# Side-chain choices in a minibinder against LolD

LolD is the ATP-binding subunit of the bacterial transporter that releases lipoproteins from the inner membrane. The site studied here centred on a loop with aromatic, aliphatic and polar side chains, flanked by helices.

Target sequence: MGEVKVEVLKDLSFDVYDGEVLAMVGPSGSGKSTILNLIGGLDQPNRGSVIFDGTDLATVSSSVLTRYRRKHVGFIFQFYNLVPNLTALENVLSAAELAENPLDAKEMLDKVGLAERADHFPSQLSGGEQQRVAIARAVVKNPKLLLCDEPTGALDFETGIRALELLLQFNQDLGTTILIITHNTALADVAHRVIHLRSGEIVNVEENQQPLPPSEVVW

Starting binder, 64 residues in three helices: MDLDNLTDEEFREKAKAVYDAQLEAQEKKGEPLTFEEQNETIAKALGAKDMREEVFRFLIRLLQ

Computed backbone of the complex, before any changes:
């Protein structure tokens, strides 16, 4: 049994295993964004369950969902949601304040290659740099789950490869469970497991015995 | 919109609506939204009278 058990939508059921990189691939309208929101505690299902560590998130209070998100979940959004009036470092610090045992904010910025841009505001950063701040912000909470919504959707090819390399490095170094939702089937090759969605249903599940490095993915 | 008066449940519903609006805007555009377009979409979805302040408060609370 995995770390997260999801039973929602049209009787869709699957597990997310501790320490894995799981890709969920499907077109617009497939249900992948709905699932990410449910696992992330941003929404509760009308029926079904989302079991995290023995607790059904579908039945808990709003305050419990907030604690769940603060303690266990890091988000990397397609629309980075960086706070425009905070510097790169301040954006990362804002997430660190929510965590019980945060990682060091300056260290996380250094790991994503932005130590020298710590005092820059998001408007002074490239799209790729903004995404790397968002990655540092998500990881600084030391979450159990890193939920990524189209993490390369606003990036060119080379910048997207770098973002994926950082995510995979954090998975390797920290053991963080990563869920990536995307419409880009090429991303499936970097994950340990791939779930293919269409119209709210799982149509295929693959396991990659040897996931490709992001640099070898054909986009 | 007065974000300070929303319950946690009301805020989650608003956050979901904002995210869905951003997805819809990006789909209609046919390519990734710029940072400015992302923030404009947040402001529009919030019905923001003061776009900078309300977007700031929304994003701060979203991270909590």
């Amino acid at each position: 049994m995995g770390e997260v058990k999801v039973e929602v939508l049209k009787d869709l059921s699957f597990d997310v295993y501790d320490g894995e990189v799981l890709a969920m691939v499907g077109p617009s309208g497939s249900g992948k964004s709905t699932i990410l929101n449910l696992i992330g505690g941003l929404d509760q299902p009308n029926r079904g369950s989302v079991i995290f560590d023995g607790t059904d998130l579908a039945t808990v209070s709003s305050s419990v969902l907030t604690r769940y998100r603060r303690k266990h979940v890091g988000f990397i959004f397609q629309f980075y949601n960086l706070v425009p009036n905070l510097t790169a470092l301040e954006n990362v610090l804002s997430a660190a304040e929510l965590a019980e045992n945060p990682l060091d904010a300056k260290e996380m910025l250094d790991k994503v290659g932005l130590a020298e841009r710590a005092d820059h505001f998001p408007s002074q950063l490239s799209g790729g740099e903004q995404q790397r701040v968002a990655i540092a912000r998500a990881v600084v909470k030391n979450p159990k789950l890193l939920l990524c919504d189209e993490p390369t959707g606003a990036l060119d090819f080379e910048t997207g490869i770098r973002a994926l390399e950082l995510l995979l490095q954090f998975n390797q170094d920290l053991g963080t469970t990563i869920l990536i939702i995307t419409h880009n089937t090429a991303l499936a090759d970097v994950a340990h497991r791939v779930i293919h969605l269409r119209s709210g249903e799982i149509v295929n599940v693959e396991e990659n015995q040897q996931p490709l490095p992001p640099s070898e993915v054909v986009w | 919109m007065d974000l300070d008066n929303l319950t946690d449940e009301e805020f989650r519903e608003k956050a979901k609506a904002v995210y869905d609006a951003q997805l819809e805007a990006q789909e209609k555009k046919g390519e990734p939204l710029t940072f400015e377009e992302q923030n404009e979409t947040i402001a529009k979805a919030l019905g923001a009278k003061d776009m900078r302040e309300e977007v700031f408060r929304f994003l701060i609370r979203l991270l909590q």

All structures and binding effects were predicted by a model, and experiments might show something different. Each round was compared with the baseline, the best design up to that point, and mutations were carried forward only where stated.

## The central loop and its flanks

Round 1 combined Y19R+F35Y. In binder helix 1, Tyr19 lay against target Phe79 and hydrogen-bonded to Asp149, while Phe35 in helix 2 touched target Leu82, Pro84, Pro122 and Gln130. The modelled interaction stayed about the same. Arg19 formed a salt bridge with Asp149, and Tyr35 kept the old ring's neighbours while adding a hydrogen bond to the Leu82 backbone. Losses, including the bond from binder Gln26 to target Gln78, may have offset these gains.

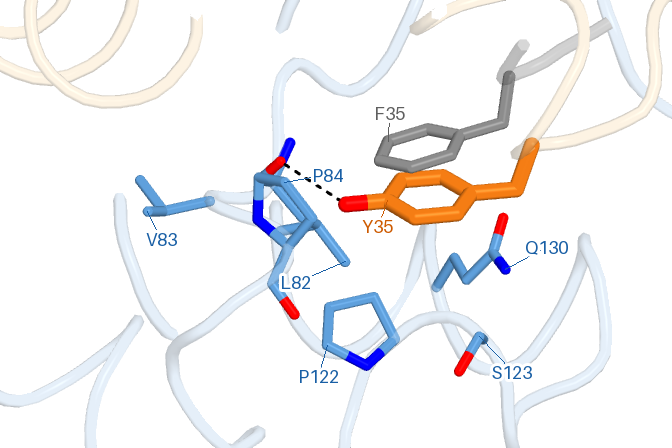
F35Y near target Leu82, Pro84, Pro122 and Gln130, with the old side chain in gray, the new one in orange and target residues in blue. Only one of the repeated predictions is pictured each time, with dashes for its possible hydrogen bonds; the discussion ignores those that don't recur across predictions.

Round 2 tried F35I+Q64Y, replacing the same ring and the binder's terminal Gln64, which rested on target Leu98. Predicted binding was essentially unchanged. Ile35 touched target Tyr80 and Gln130, and Tyr64 reached target Arg70 as well as Leu98. Added packing at the terminus may have balanced the smaller side chain at position 35.

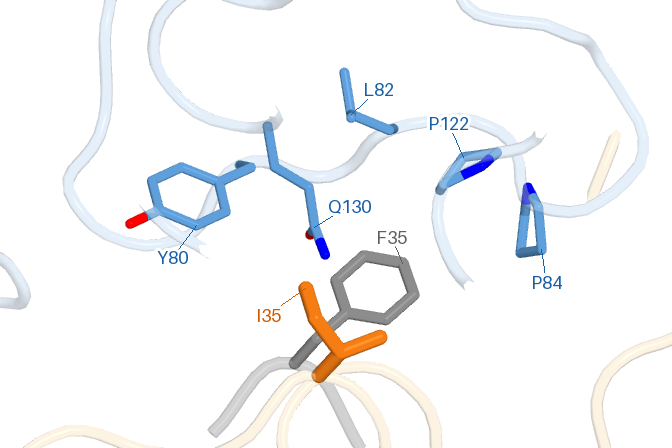
F35I beside target Tyr80, Leu82, Pro84, Pro122 and Gln130.

In round 3, Q22W replaced a helix 1 glutamine that lay against target Phe79. The variant was expected to be a weaker binder. It could not be placed reliably on the target, so contacts offered no explanation, although the bulky indole may have been hard to accommodate.

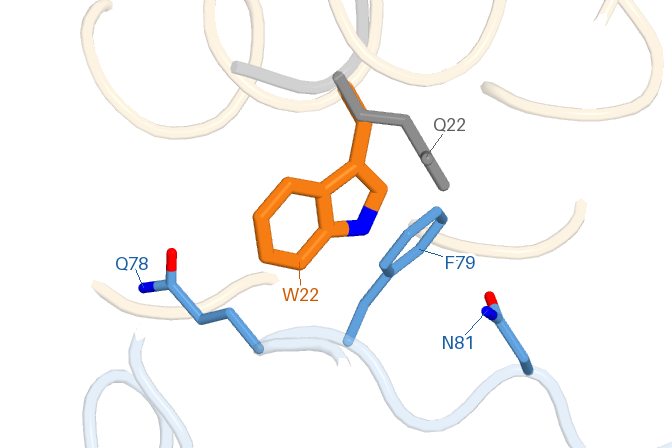
Q22W with target Gln78, Phe79 and Asn81.

Round 4 tested F35I+L63N. Binder Phe35 sat in the patch around target Pro84 and Pro122, and Leu63 in helix 3 leaned on target Arg137. The modelled interaction got much stronger, and this design became the baseline. Ile35 only grazed the target, whereas Asn63 hydrogen-bonded to both Arg137 and the backbone of target Asn81. A short amide plausibly suited these polar partners better than leucine did, though L63N was not tested alone.

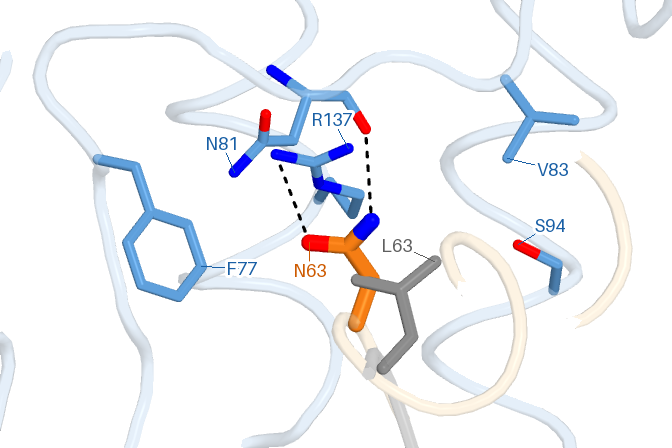
L63N among target Phe77, Asn81, Val83, Ser94 and Arg137.

Round 5 made the single mutation F56N in helix 3, where the phenyl ring had covered target Val83, Asn85 and Leu86. A stronger binder was predicted, and the mutation joined the baseline. Asn56 touched only Val83, but binder Met51 now met target Pro84, and binder Ile60 met Leu86. Removing the ring may have let these neighbours settle against the loop.

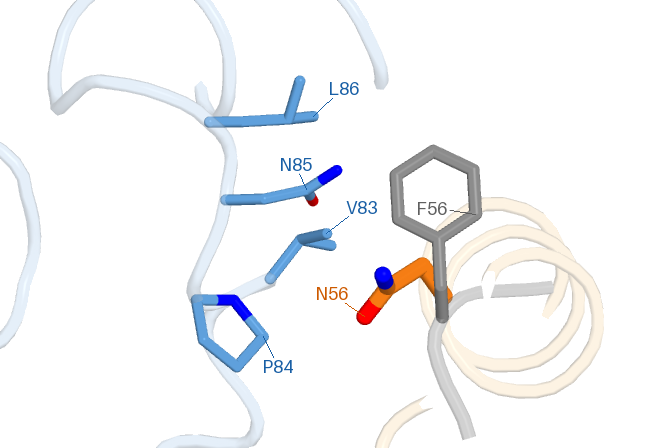
F56N alongside target Val83, Pro84, Asn85 and Leu86.

## The surface facing helix 1

Round 6 introduced D8H. Binder Asp8 had touched target Ser62 and Ser63 and hydrogen-bonded to Thr66. The modelled interaction got weaker, even though His8 kept all three partners and the hydrogen bond. The contacts did not explain the decline; perhaps a compact carboxylate suited this cluster of hydroxyl groups better.

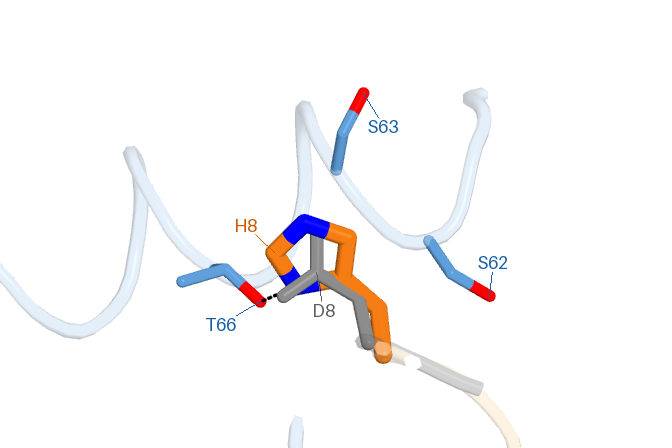
D8H facing target Ser62, Ser63 and Thr66.

In round 7, D8Q+N39I changed the same aspartate along with Asn39 in helix 2, which had only brushed target Pro84. This pair was expected to bind more weakly. Gln8 kept the bond to target Thr66 but lost touch with Ser63, and Ile39 settled against Pro84. Binder Leu33 and Gln38 also came away from target Phe79. Losing the negative charge at position 8 would fit both this round and the previous one, but I39I could have contributed.

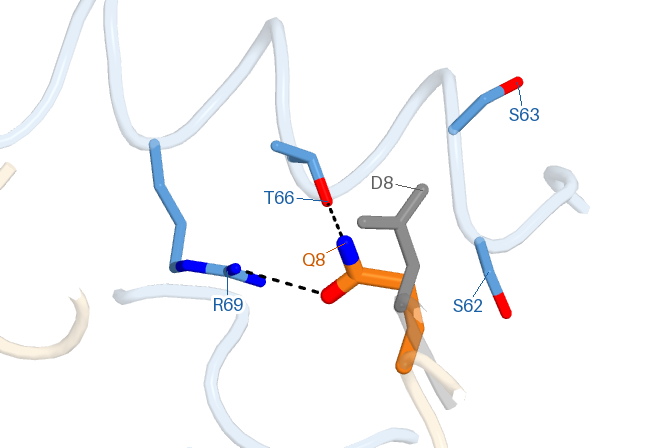
D8Q with target Ser62, Ser63, Thr66 and Arg69.

Round 8 paired R12S+Q22V. Binder Arg12 had stretched along target Leu42 and Leu65 and hydrogen-bonded to Ser62, while binder Gln22 touched target Phe79 and bonded to Asn81. Predicted binding weakened. Ser12 scarcely reached the target, and Val22 kept only the Phe79 contact, which binder Leu23, Gln26 and Leu33 all lost. The shorter side chains probably gave up useful packing and hydrogen bonds, though their shares could not be separated.

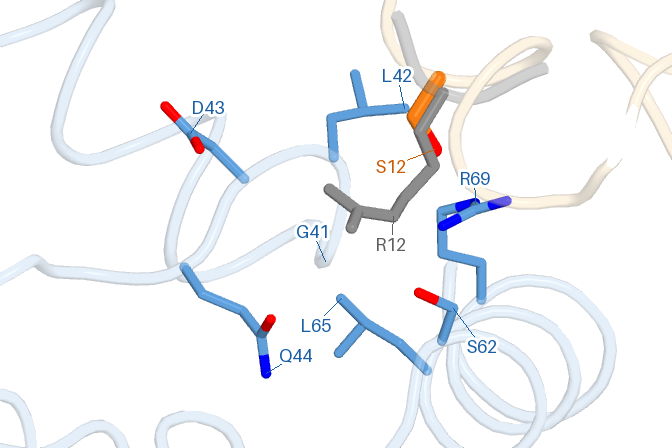
R12S near target Leu42, Ser62, Leu65 and Arg69.

Round 9 applied Y19R+E53I. In this baseline, binder Tyr19 hydrogen-bonded to target Ser33 and Asp149 and touched Phe77, while Glu53 in helix 3 made marginal contact with target Asn85. The result was expected to be a much weaker binder. No dependable bound arrangement emerged, leaving the cause unclear, especially as Y19R had been part of a neutral pair in round 1.

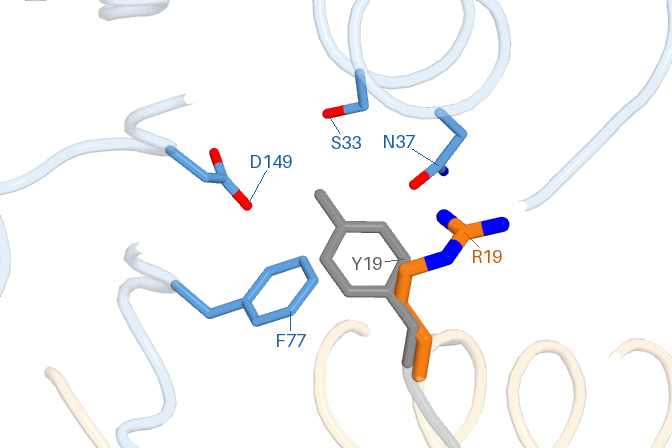
Y19R, with the variant laid onto the baseline's pose, beside target Ser33, Asn37, Phe77 and Asp149.

## Helix 3 and the surroundings of the central loop

Round 10 tried Q26S+N56F. Binder Gln26 had bonded to target Gln78 and touched Phe79, and binder Asn56 had touched target Val83. The modelled interaction became weaker. Ser26 kept Phe79 but lost the hydrogen bond, and Phe56 regained its former contacts while binder Met51 left target Pro84. This agreed with round 5 in suggesting a cost for the ring, although Q26S may also have mattered.

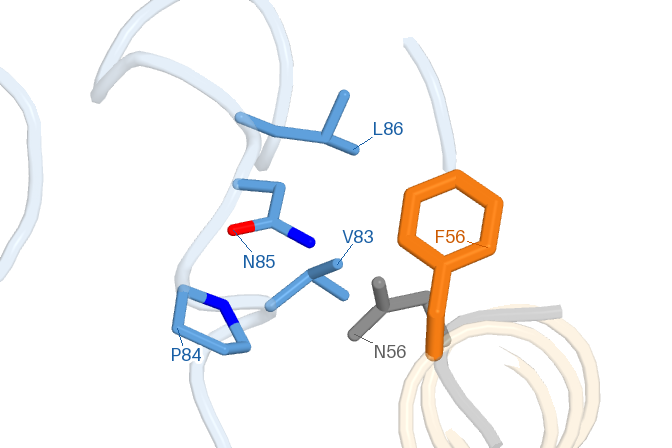
N56F against target Val83, Pro84, Asn85 and Leu86.

In round 11, I60Q altered a helix 3 isoleucine nestled against target Val83, Leu86 and Ser94. Predicted binding was far weaker. Gln60 gained a hydrogen bond to Ser94 but gave up both hydrophobic contacts. As the only mutation, it suggested that this patch needed nonpolar packing, for which a new hydrogen bond was a poor substitute.

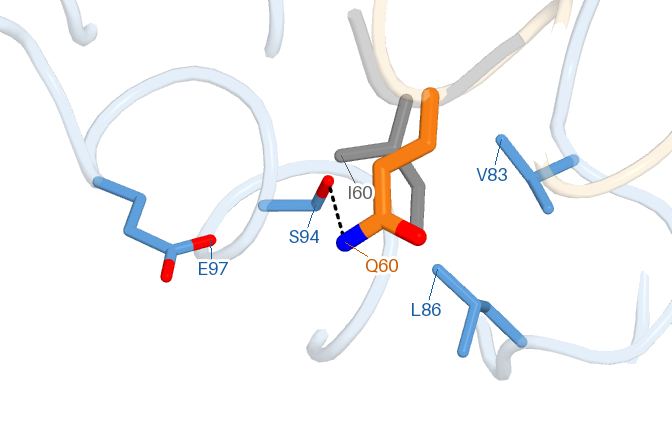
I60Q among target Val83, Leu86, Ser94 and Glu97.

Round 12 combined Y19R+N63L, replacing the tyrosine bonded to target Ser33 and Asp149 and the asparagine bonded to target Asn81 and Arg137. The modelled interaction got much weaker. Arg19 formed a salt bridge with Asp149, and Leu63 touched Arg137 without either hydrogen bond. Losing those bonds was a plausible cause given round 4, but the tyrosine's lost contacts may have counted too.

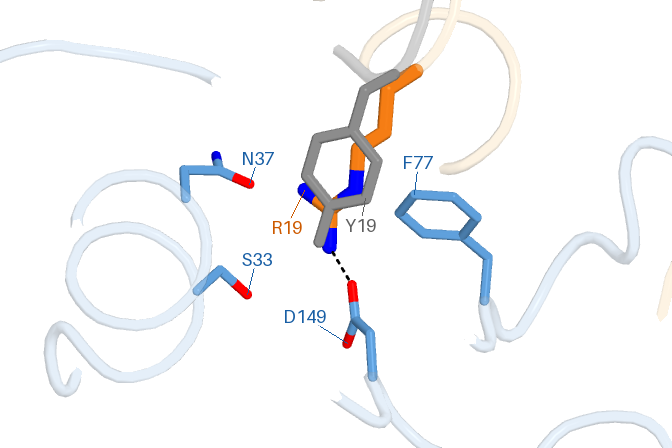
Y19R near target Ser33, Asn37, Phe77 and Asp149.

Round 13 tested Q38K+N63Q. Gln38 in helix 2 had touched target Phe79 and bonded to the Tyr80 backbone, while binder Asn63 bridged target Asn81 and Arg137. A much weaker binder was predicted. Lys38 still touched Phe79 and Gln63 still bonded to Arg137, but both bonds to the target backbone disappeared. Lysine's side chain cannot accept a hydrogen bond, and glutamine may have been too long at position 63, so either could have been responsible.

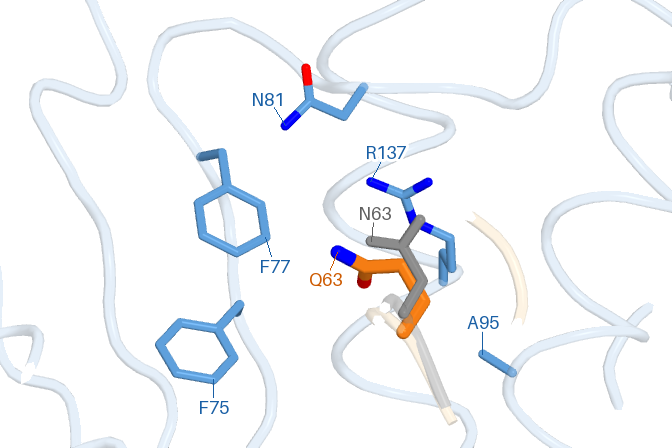
N63Q with target Phe77, Asn81, Ala95 and Arg137.

Round 14 introduced I35F+N56Q, at binder positions that had touched target Gln130 and Val83, respectively. The modelled interaction got stronger, and both mutations entered the baseline. Phe35 spread across target Pro84, Pro122 and Gln130, while Gln56 lay along target Val83, Pro84 and Asn85 and bonded to the Asn85 backbone. Aromatic packing on prolines and the longer amide's reach could each have helped.

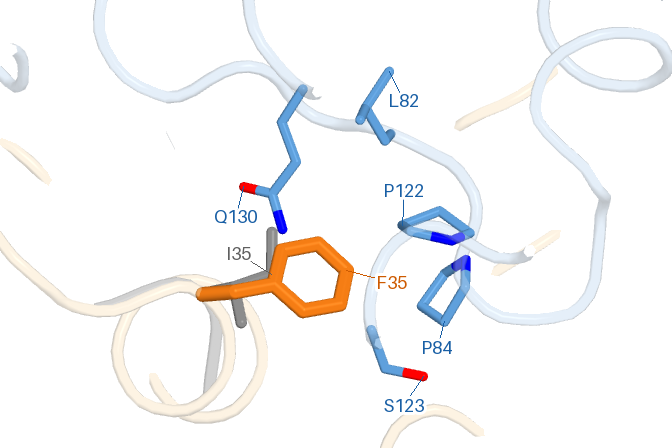
I35F beside target Leu82, Pro84, Pro122 and Gln130.

In round 15, Q22W+L62F changed binder Gln22, which touched target Phe79, and binder Leu62, which touched target Asn81. The variant was expected to be a weaker binder. Trp22 contacted Phe79 and Asn81, and Phe62 met target Phe77 instead of Asn81. The hydrogen bonds from binder Asp8 to target Thr66 and from binder Gln38 to target Tyr80 were lost, suggesting that the added bulk shifted the binder.

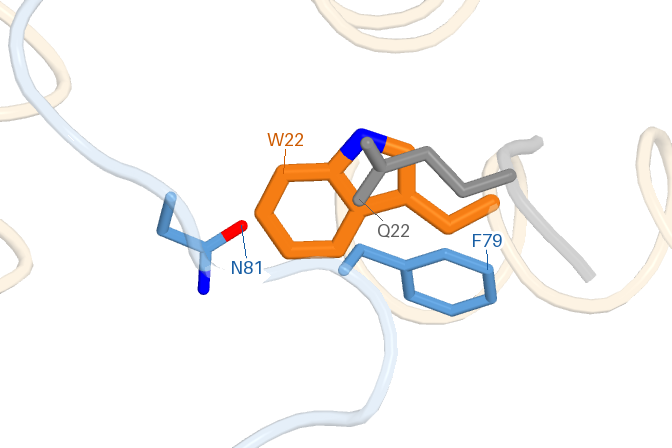
Q22W next to target Phe79 and Asn81.

## The interface as a whole

The best design came from round 14. It differed from the start by F56Q+L63N and was expected to be a much stronger binder.

Final sequence: MDLDNLTDEEFREKAKAVYDAQLEAQEKKGEPLTFEEQNETIAKALGAKDMREEVQRFLIRLNQ

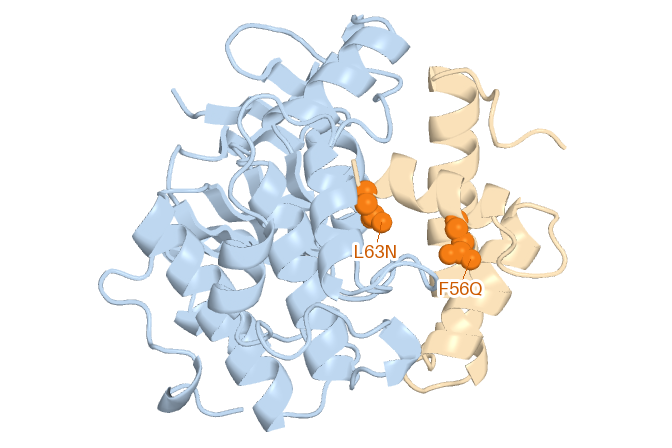
The final complex, with the target in pale blue, the binder in pale orange and side chains that differ from the start as orange spheres.

The predictions favored amides that reached the backbone of the target's central loop: binder Asn63 to Asn81 (and to the Arg137 side chain), Gln38 to Tyr80, and Gln56 to Asn85. Beside these, they favored nonpolar packing, most clearly binder Ile60 on target Val83 and Leu86. Binder position 35 appeared more tolerant, with phenylalanine in the best design. Along helix 1, the preferred set remained Asp8, Arg12, Tyr19, Gln22 and Gln26, combining hydrogen bonds with packing around target Leu42 and Phe79.

Single mutations argued against histidine at binder position 8, tryptophan at 22, phenylalanine at 56 and glutamine at 60. Paired mutations cautioned, less conclusively, against shortening Arg12 or Gln26 and against replacing Tyr19, Gln38 or Asn63. Overall, the predictions favored polar side chains of fitting length around an intact hydrophobic contact, with little reward for bulk alone.